# Antibody mutations against a DUF1330 domain-containing protein from Hyphomicrobiales

Target sequence: MPKAYWVVTYRSVTNPAAWEAYAKLAKPAIAEAGGRFLALTQPAKVYESGMNQRVVLVEFDNLEKAIACHDTPGYAAALKALGTGNVERDLRIVEGAA

Starting antibody Fv, with each chain numbered sequentially: VH: QVQLQQSGPELVRPGASVKMSCKASGYNFKYGIFHWVKQRPGQALEWIGMIFAYSGEETLNQKFRGKATLNVDKSSNTAYMQLSSLTSEDSAVYYCARLRKGPWYWGQGTTLTVSS VL: DIQMTQSPASLSASVGETVTITCRASENVGYSVTWYQQKQGKSPQLLVYNADDLEEGVPSRFSGSGSGTQFSLKINSLQPEDFGGYFCQHGSLRSTTFGGGTKLEVK

The two are predicted to dock like this:
Amino acid sequence: MPKAYWVVTYRSVTNPAAWEAYAKLAKPAIAEAGGRFLALTQPAKVYESGMNQRVVLVEFDNLEKAIACHDTPGYAAALKALGTGNVERDLRIVEGAA
Amino acid sequence: QVQLQQSGPELVRPGASVKMSCKASGYNFKYGIFHWVKQRPGQALEWIGMIFAYSGEETLNQKFRGKATLNVDKSSNTAYMQLSSLTSEDSAVYYCARLRKGPWYWGQGTTLTVSS
Amino acid sequence: DIQMTQSPASLSASVGETVTITCRASENVGYSVTWYQQKQGKSPQLLVYNADDLEEGVPSRFSGSGSGTQFSLKINSLQPEDFGGYFCQHGSLRSTTFGGGTKLEVK
């Protein structure tokens, strides 16, 4: 099976403390599920409609594990800490090229 | 709404093998995880293992290595568990479950009785 | 492997009383604890997930609390239908562990 990825782009973080509480739980939950952080940073450059906001890339051995990570109790707890309305982001799970 | 339908009760003799099934319905779950759990009468639940619905990759509790074998038929969204070399210690209710977002969906259980 | 130690193993109470059941994890599990009710002869029924999130349709007299290594399930003002078995669960993509269970009986 091809590798798979979480592609996360932030549009805004209106409550940074909520994000920090989320990250404290999310990082170990993602690692436990076999996720490897390829990027967790501000963009070096932005073009077109790009935003100067955090980008996260996580690699998984395959699509099943990438999907399973999101659905684990550990990640669910991280989302609980994040709450609603505290960030605006796009999280997509994609299968990599062969 | 997800439903897990397990196969019916089994009465078997010591030394035999048994294969039970767990069919998921309601949604087409191409990607997901089946869990298997054992419960003897009046006892706590024991996790047997899990299997990924698409790839068939399994993870077993070390206690059940050599006892349990997990399989999946992804075309019918059905998981199977085979128990080998049955003894009276294997008499229990066996549950399947599927991972939901955090919690599980549980099947109704399959009762296995191992009797001479 | 993470161990879940549940107490008490049995508990006698009357209708209208408030009871608390606890689970202790052998290491920090964050909020990743789930509580179930199990009636004799039935499959487990979800009560609480993420330590304190009440499942839709579960009466509000049930509540969960805790984080890290200490977790509790509280049942306020017991009703006749609340007597039965209760257990906690912690799980990951590597393993799942259940508490030993609590039998809640009418006094």

All structures and outcomes described here were predicted by computer, and none was measured.

## Heavy-chain Y31F

Heavy-chain Tyr31, in CDR-H1, lay against the target's helical residues Leu63, Glu64 and Ile67. Mutation to phenylalanine left predicted affinity essentially unchanged, and the starting design remained the incumbent, the best so far.

Phenylalanine kept the same neighbors, suggesting that the ring mattered more than its hydroxyl. Nearby, heavy-chain Tyr54 lost a backbone hydrogen bond to the target's Glu64.

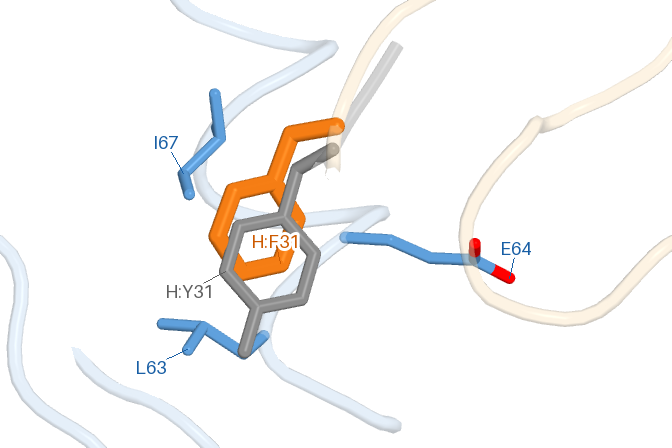
Heavy-chain Y31F beside target Leu63, Glu64 and Ile67, with the old side chain gray, the new one orange and target residues blue. Here and below, any dashes link polar atoms that lie close in one sampled model; some don't hold up in repeat predictions, and the text doesn't count them.

## Heavy-chain I33M and light-chain R94H

Heavy-chain Ile33 grazed the target's Ala68, while light-chain Arg94, in CDR-L3, rested against the target's Glu32 and formed a salt bridge with it. The double mutant was predicted to bind about as well as the incumbent and was set aside.

Met33 made fuller contact with Ala68, but light-chain Leu93 lost its own contact there. His94 exchanged the salt bridge for a hydrogen bond to the Glu32 backbone. Gains and losses may have canceled.

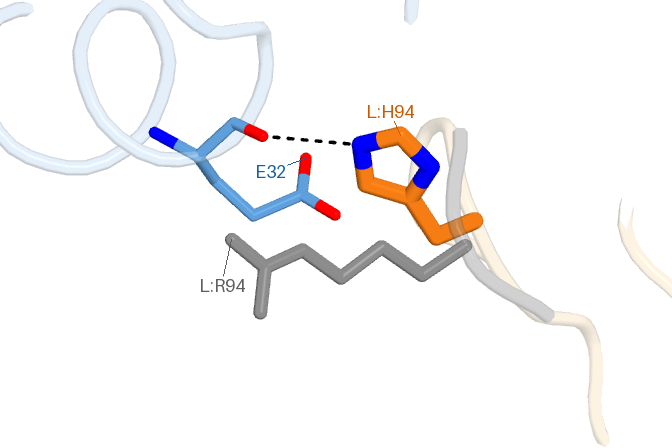
Light-chain R94H beside target Glu32.

## Light-chain S92K

Light-chain Ser92, also in CDR-L3, was hydrogen-bonded to the target's Glu32. With lysine in its place, predicted affinity increased, and this design became the incumbent.

Lys92 only brushed Glu32, although light-chain Leu93 gained a backbone hydrogen bond to that residue. Light-chain Arg94 lost its packing against Glu32 and now lay near the target's like-charged Lys65, and light-chain Ser32 and Leu93 also gave up some packing. A positive charge near the glutamate may have helped, but these mixed changes offered no clear explanation.

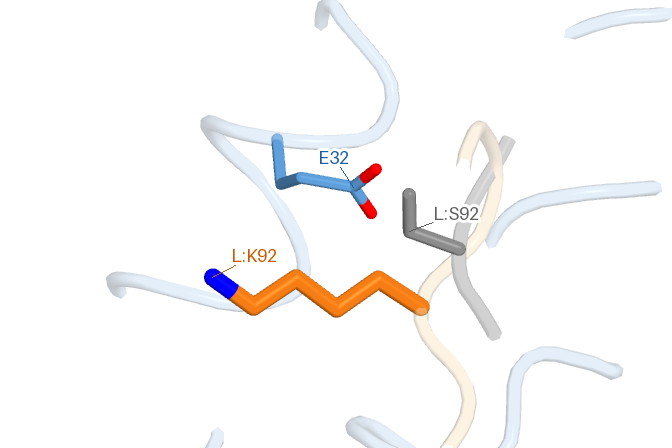
Light-chain S92K beside target Glu32.

## Heavy-chain S55A

In CDR-H2, heavy-chain Ser55 hydrogen-bonded to the target's Glu64 through both backbone and side chain. Alanine made no appreciable difference to predicted affinity, so the incumbent stayed.

The side-chain bond disappeared, but the backbone bond survived, and heavy-chain Gly32 and Ala53 added backbone bonds to Glu64. The main chain apparently compensated for the missing hydroxyl.

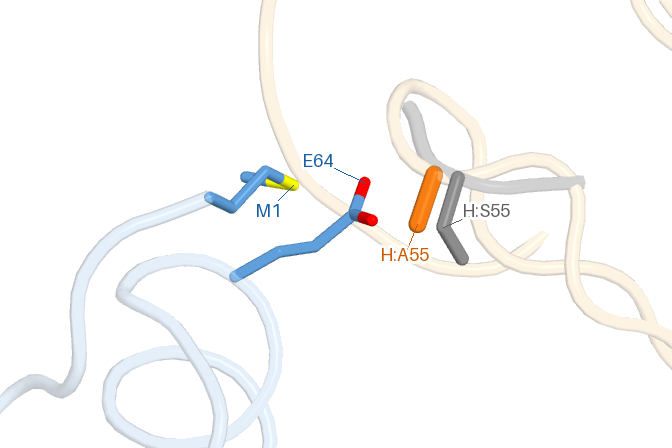
Heavy-chain S55A with target Met1 and Glu64.

## Light-chain L93N

Light-chain Leu93 sat against the target's Ala33 and Thr72, with its backbone hydrogen-bonded to Glu32. The asparagine design was predicted to bind worse and was dropped.

Asn93 preserved those contacts and added packing against Glu32. Its amide, however, found no hydrogen-bond partner on the target. Taking a polar group out of water without compensation probably cost more than the extra contact returned.

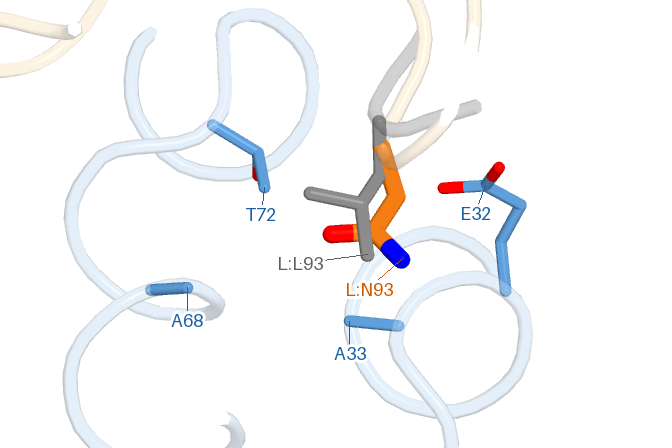
Light-chain L93N among target Glu32, Ala33, Ala68 and Thr72.

## Light-chain S32V

Light-chain Ser32, in CDR-L1, made only glancing contact with the target's Pro73, Gly74 and Ala77. Predicted affinity held steady with valine, and the mutation was not adopted.

Val32 settled against Pro73. That nonpolar pairing was chemically reasonable, but seemingly too small a gain to count alone.

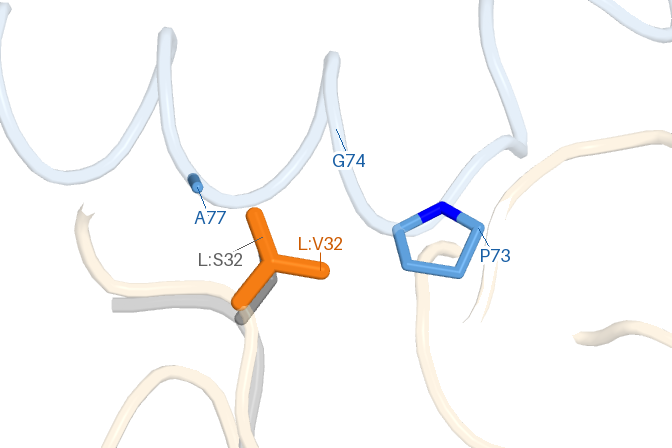
Light-chain S32V facing target Pro73, Gly74 and Ala77.

## Heavy-chain A53Q and light-chain Y31I

Heavy-chain Ala53 had no consistent contact with the target, and light-chain Tyr31 leaned on the target's Lys80 in the incumbent. Together, the two mutations increased predicted affinity, and both joined S92K in a new incumbent.

Gln53 touched the target's Glu64 only lightly, whereas Ile31 fitted against both Ala77 and Lys80. Light-chain Asn50 gained a backbone hydrogen bond to Lys80, and light-chain Asp53 added packing there. The smaller, branched isoleucine may have let the light chain sit closer to this helix, though neither mutation was tested separately.

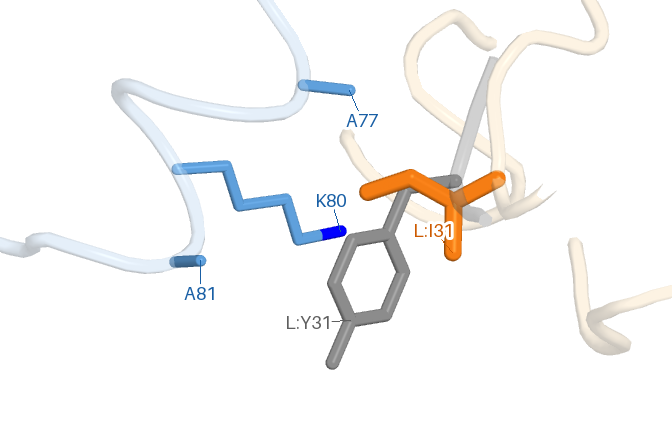
Light-chain Y31I with target Ala77, Lys80 and Ala81.

## Heavy-chain Y54R and R100G

Heavy-chain Tyr54 rested on the target's Met1 and made a backbone hydrogen bond to Glu64. Heavy-chain Arg100, in CDR-H3, skimmed the target's Asp71. Predicted affinity decreased when both were mutated, and the incumbent stood.

Arg54 and Gly100 retained their predecessors' contacts, leaving the decline unexplained. Glycine might have loosened CDR-H3, or arginine might have covered the methionine less well than a ring.

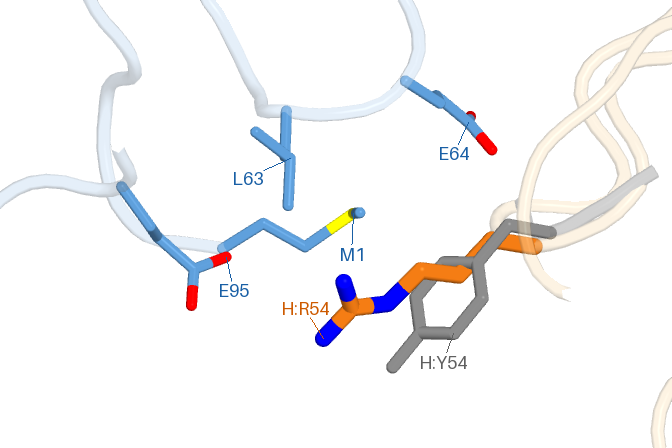
Heavy-chain Y54R with target Met1, Leu63, Glu64 and Glu95.

## Heavy-chain F52H, S55R and L99I

Heavy-chain Phe52 lay across the target's Glu64 and Lys65, Ser55 hydrogen-bonded to Glu64, and Leu99 pressed against Asp71. This design was predicted to bind far worse and was discarded.

The antibody could not be placed reliably on the target, so its new contacts were unknown. A more polar ring, a bulky arginine or a side chain branched nearer the backbone could each have disturbed the fit.

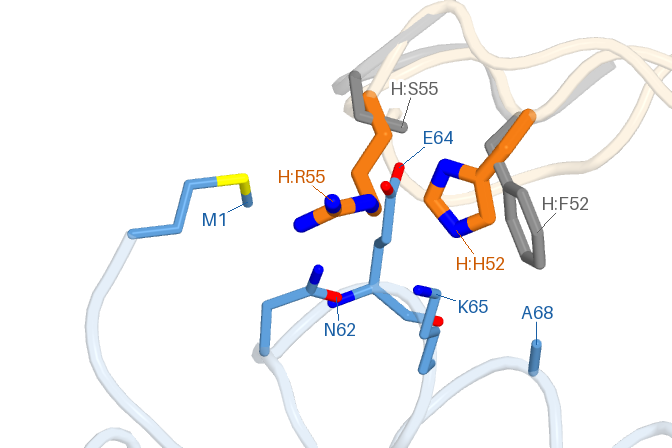
Heavy-chain F52H and S55R, laid onto the earlier design's pose, with target Met1, Asn62, Glu64, Lys65 and Ala68.

## Heavy-chain F52Q and L99I

Here heavy-chain Phe52, the partner of the target's Glu64 and Lys65, became glutamine, and Leu99, beside Asp71, again became isoleucine. Predicted affinity fell sharply, leaving the incumbent in place.

Once more the binding orientation was uncertain, so S55R was not needed for such a loss. Both designs removed a phenyl ring suited to the aliphatic stems of glutamate and lysine, but both also carried L99I, and the effects could not be separated.

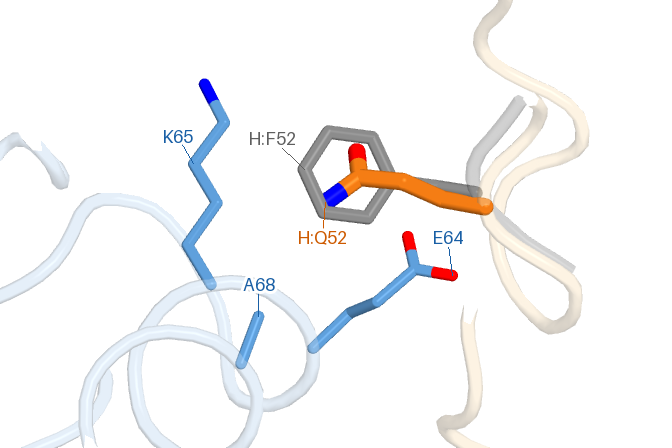
Heavy-chain F52Q with target Glu64, Lys65 and Ala68.

## Heavy-chain Y31N and S55N, and light-chain L93Y

Heavy-chain Tyr31 covered the target's Leu63, Glu64 and Ile67, heavy-chain Ser55 bonded to Glu64, and light-chain Leu93 adjoined Ala33 and Thr72. The triple mutation brought a large decrease in predicted affinity and was not kept.

No dependable model of the complex emerged. Asn31 lacked the ring that the tolerated phenylalanine had preserved, while Asn55 and Tyr93 may have been too large for their sites. Any of these could have contributed.

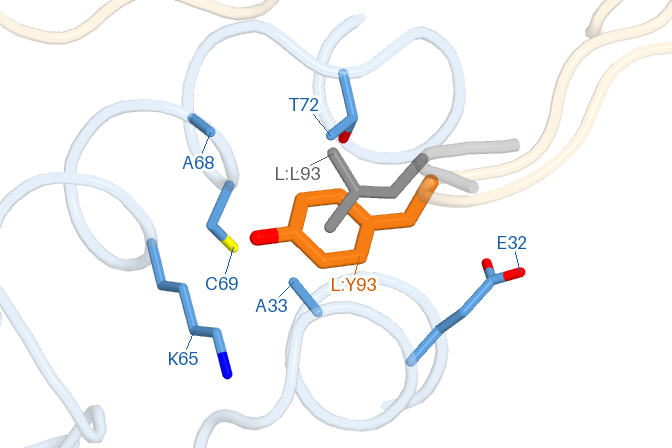
Light-chain L93Y with target Glu32, Ala33, Lys65, Ala68, Cys69 and Thr72.

## Light-chain D53Q and R94W

Light-chain Asp53, in CDR-L2, nestled against the target's Lys80 and formed a salt bridge with it, while light-chain Arg94 lay near the positive Lys65. The design was predicted to bind much worse than the incumbent, which was retained.

Gln53 kept only slight contact with Lys80, and light-chain Asn50 lost its packing and hydrogen bond there. Trp94 lay against the target's Ala33 and Lys65, removing the like-charge pairing. Weakened interactions around Lys80 were a plausible cause, although tryptophan may have shared responsibility.

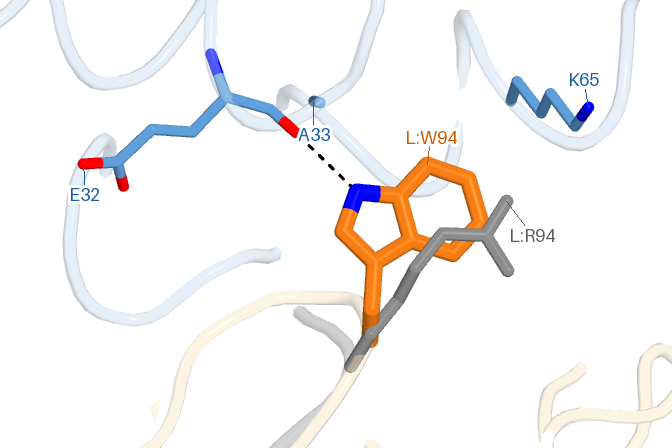
Light-chain R94W with target Glu32, Ala33 and Lys65.

## Heavy-chain Y31F and R100G, and light-chain R94S

Heavy-chain Tyr31 contacted the target's Leu63, Glu64 and Ile67, heavy-chain Arg100 grazed Asp71, and light-chain Arg94 stood near Lys65. Predicted affinity decreased steeply, and none of these mutations was carried forward.

Phe31 and Gly100 kept the earlier contacts, and Ser94 just reached the target's Glu32, so the interface revealed little about the loss. Because Y31F alone had been neutral, suspicion fell on removing the arginines, which may have supported their loops or complemented the acidic surface nearby.

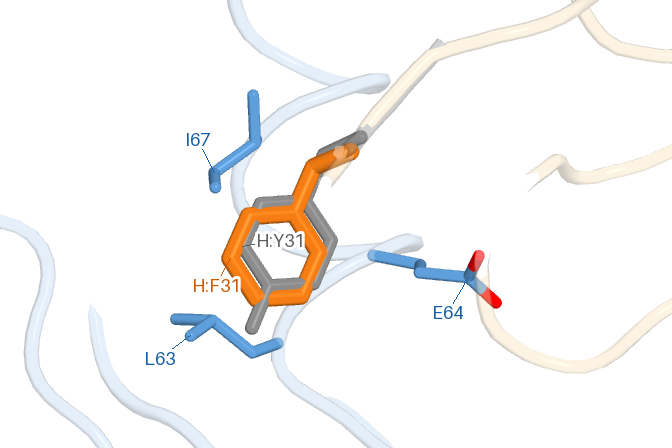
Heavy-chain Y31F against target Leu63, Glu64 and Ile67.

## Light-chain E55A

Light-chain Glu55, in CDR-L2, made no lasting contact with the target. Its alanine mutant was predicted to bind much like the incumbent and did not replace it.

Ala55 likewise stayed clear of the target, which probably explained the indifference. Light-chain Asn50 gained a hydrogen bond to the backbone of the target's Ala77, without evident benefit.

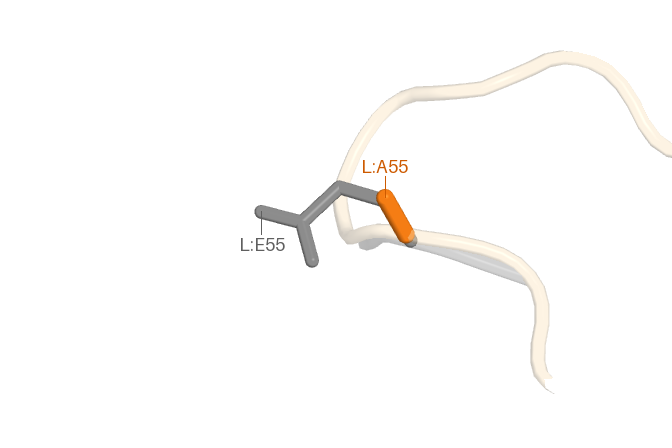
Light-chain E55A, with no target residue close enough to be drawn.

## Light-chain G30K, S32V and G91A

Light-chain Gly30 had no regular target partner, Ser32 brushed the target's Pro73, Gly74 and Ala77, and Gly91 lightly met Pro73. With all three mutated, predicted affinity increased, and the design took over as incumbent.

Lys30 reached the target's Leu25, Val32 lay against Pro73 and Gly74, and Ala91 remained marginal. Light-chain Lys92 now formed a salt bridge with the target's Glu32, although light-chain Asn50 and Leu93 lost backbone hydrogen bonds. Broader nonpolar contact and the charge pair probably outweighed those losses. Since S32V had been neutral in an earlier background, the gain could be credited only to the combination.

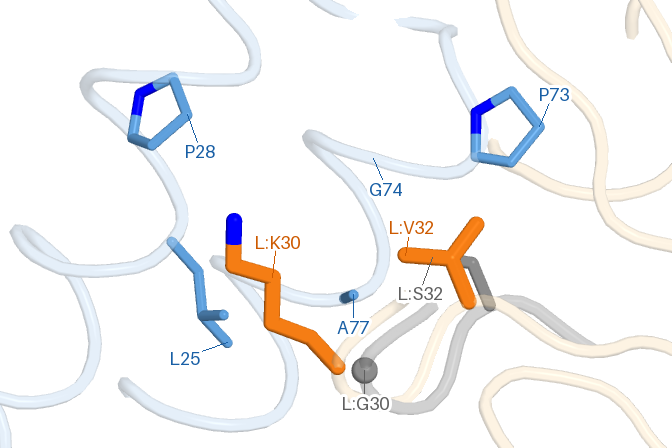
Light-chain S32V and G30K with target Leu25, Pro28, Pro73, Gly74 and Ala77.

## The resulting antibody

The best design overall carried heavy-chain A53Q and light-chain G30K, Y31I, S32V, G91A and S92K. It was predicted to bind far better than the starting antibody, with a confidently modelled interface.

Its sequence was: VH: QVQLQQSGPELVRPGASVKMSCKASGYNFKYGIFHWVKQRPGQALEWIGMIFQYSGEETLNQKFRGKATLNVDKSSNTAYMQLSSLTSEDSAVYYCARLRKGPWYWGQGTTLTVSS VL: DIQMTQSPASLSASVGETVTITCRASENVKIVVTWYQQKQGKSPQLLVYNADDLEEGVPSRFSGSGSGTQFSLKINSLQPEDFGGYFCQHAKLRSTTFGGGTKLEVK

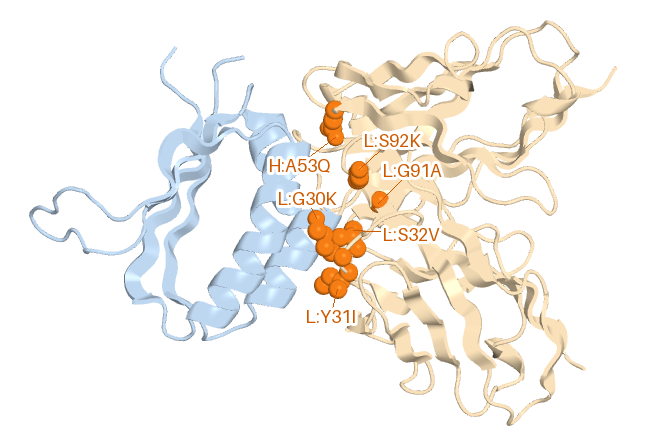
The whole final complex, with the target pale blue, the antibody pale orange and side chains differing from the start as orange spheres.

## What the predictions favored for this target

The heavy chain carried the contacts along the target's helix from Leu63 to Asp71. There the predictions favored an aromatic ring at position 31, retention of Phe52 and Leu99, and a small residue at 55 with its backbone bonded to Glu64. Heavy-chain Glu57 paired with the target's Lys65, and the Gly102 backbone bonded to Asp71.

All the contacts gained most clearly lay on the light-chain side. The predictions favored Lys92 opposite the target's Glu32, acidic residues at 52 and 53 around Lys80, and leucine at 93 against Ala33 and Thr72. As a group, Lys30, Ile31 and Val32 supplied aliphatic surface for the target's Leu25, Ala77 and Pro73, respectively.

The clearest single mutation to avoid was light-chain L93N. Combined mutations also argued against polar replacements at heavy-chain 31 and 52, heavy-chain L99I or R100G, and neutralizing light-chain Asp53, though none of those effects was isolated. Light-chain Arg94 warranted similar caution, because removing its apparently unfavorable charge never accompanied an increase in predicted affinity.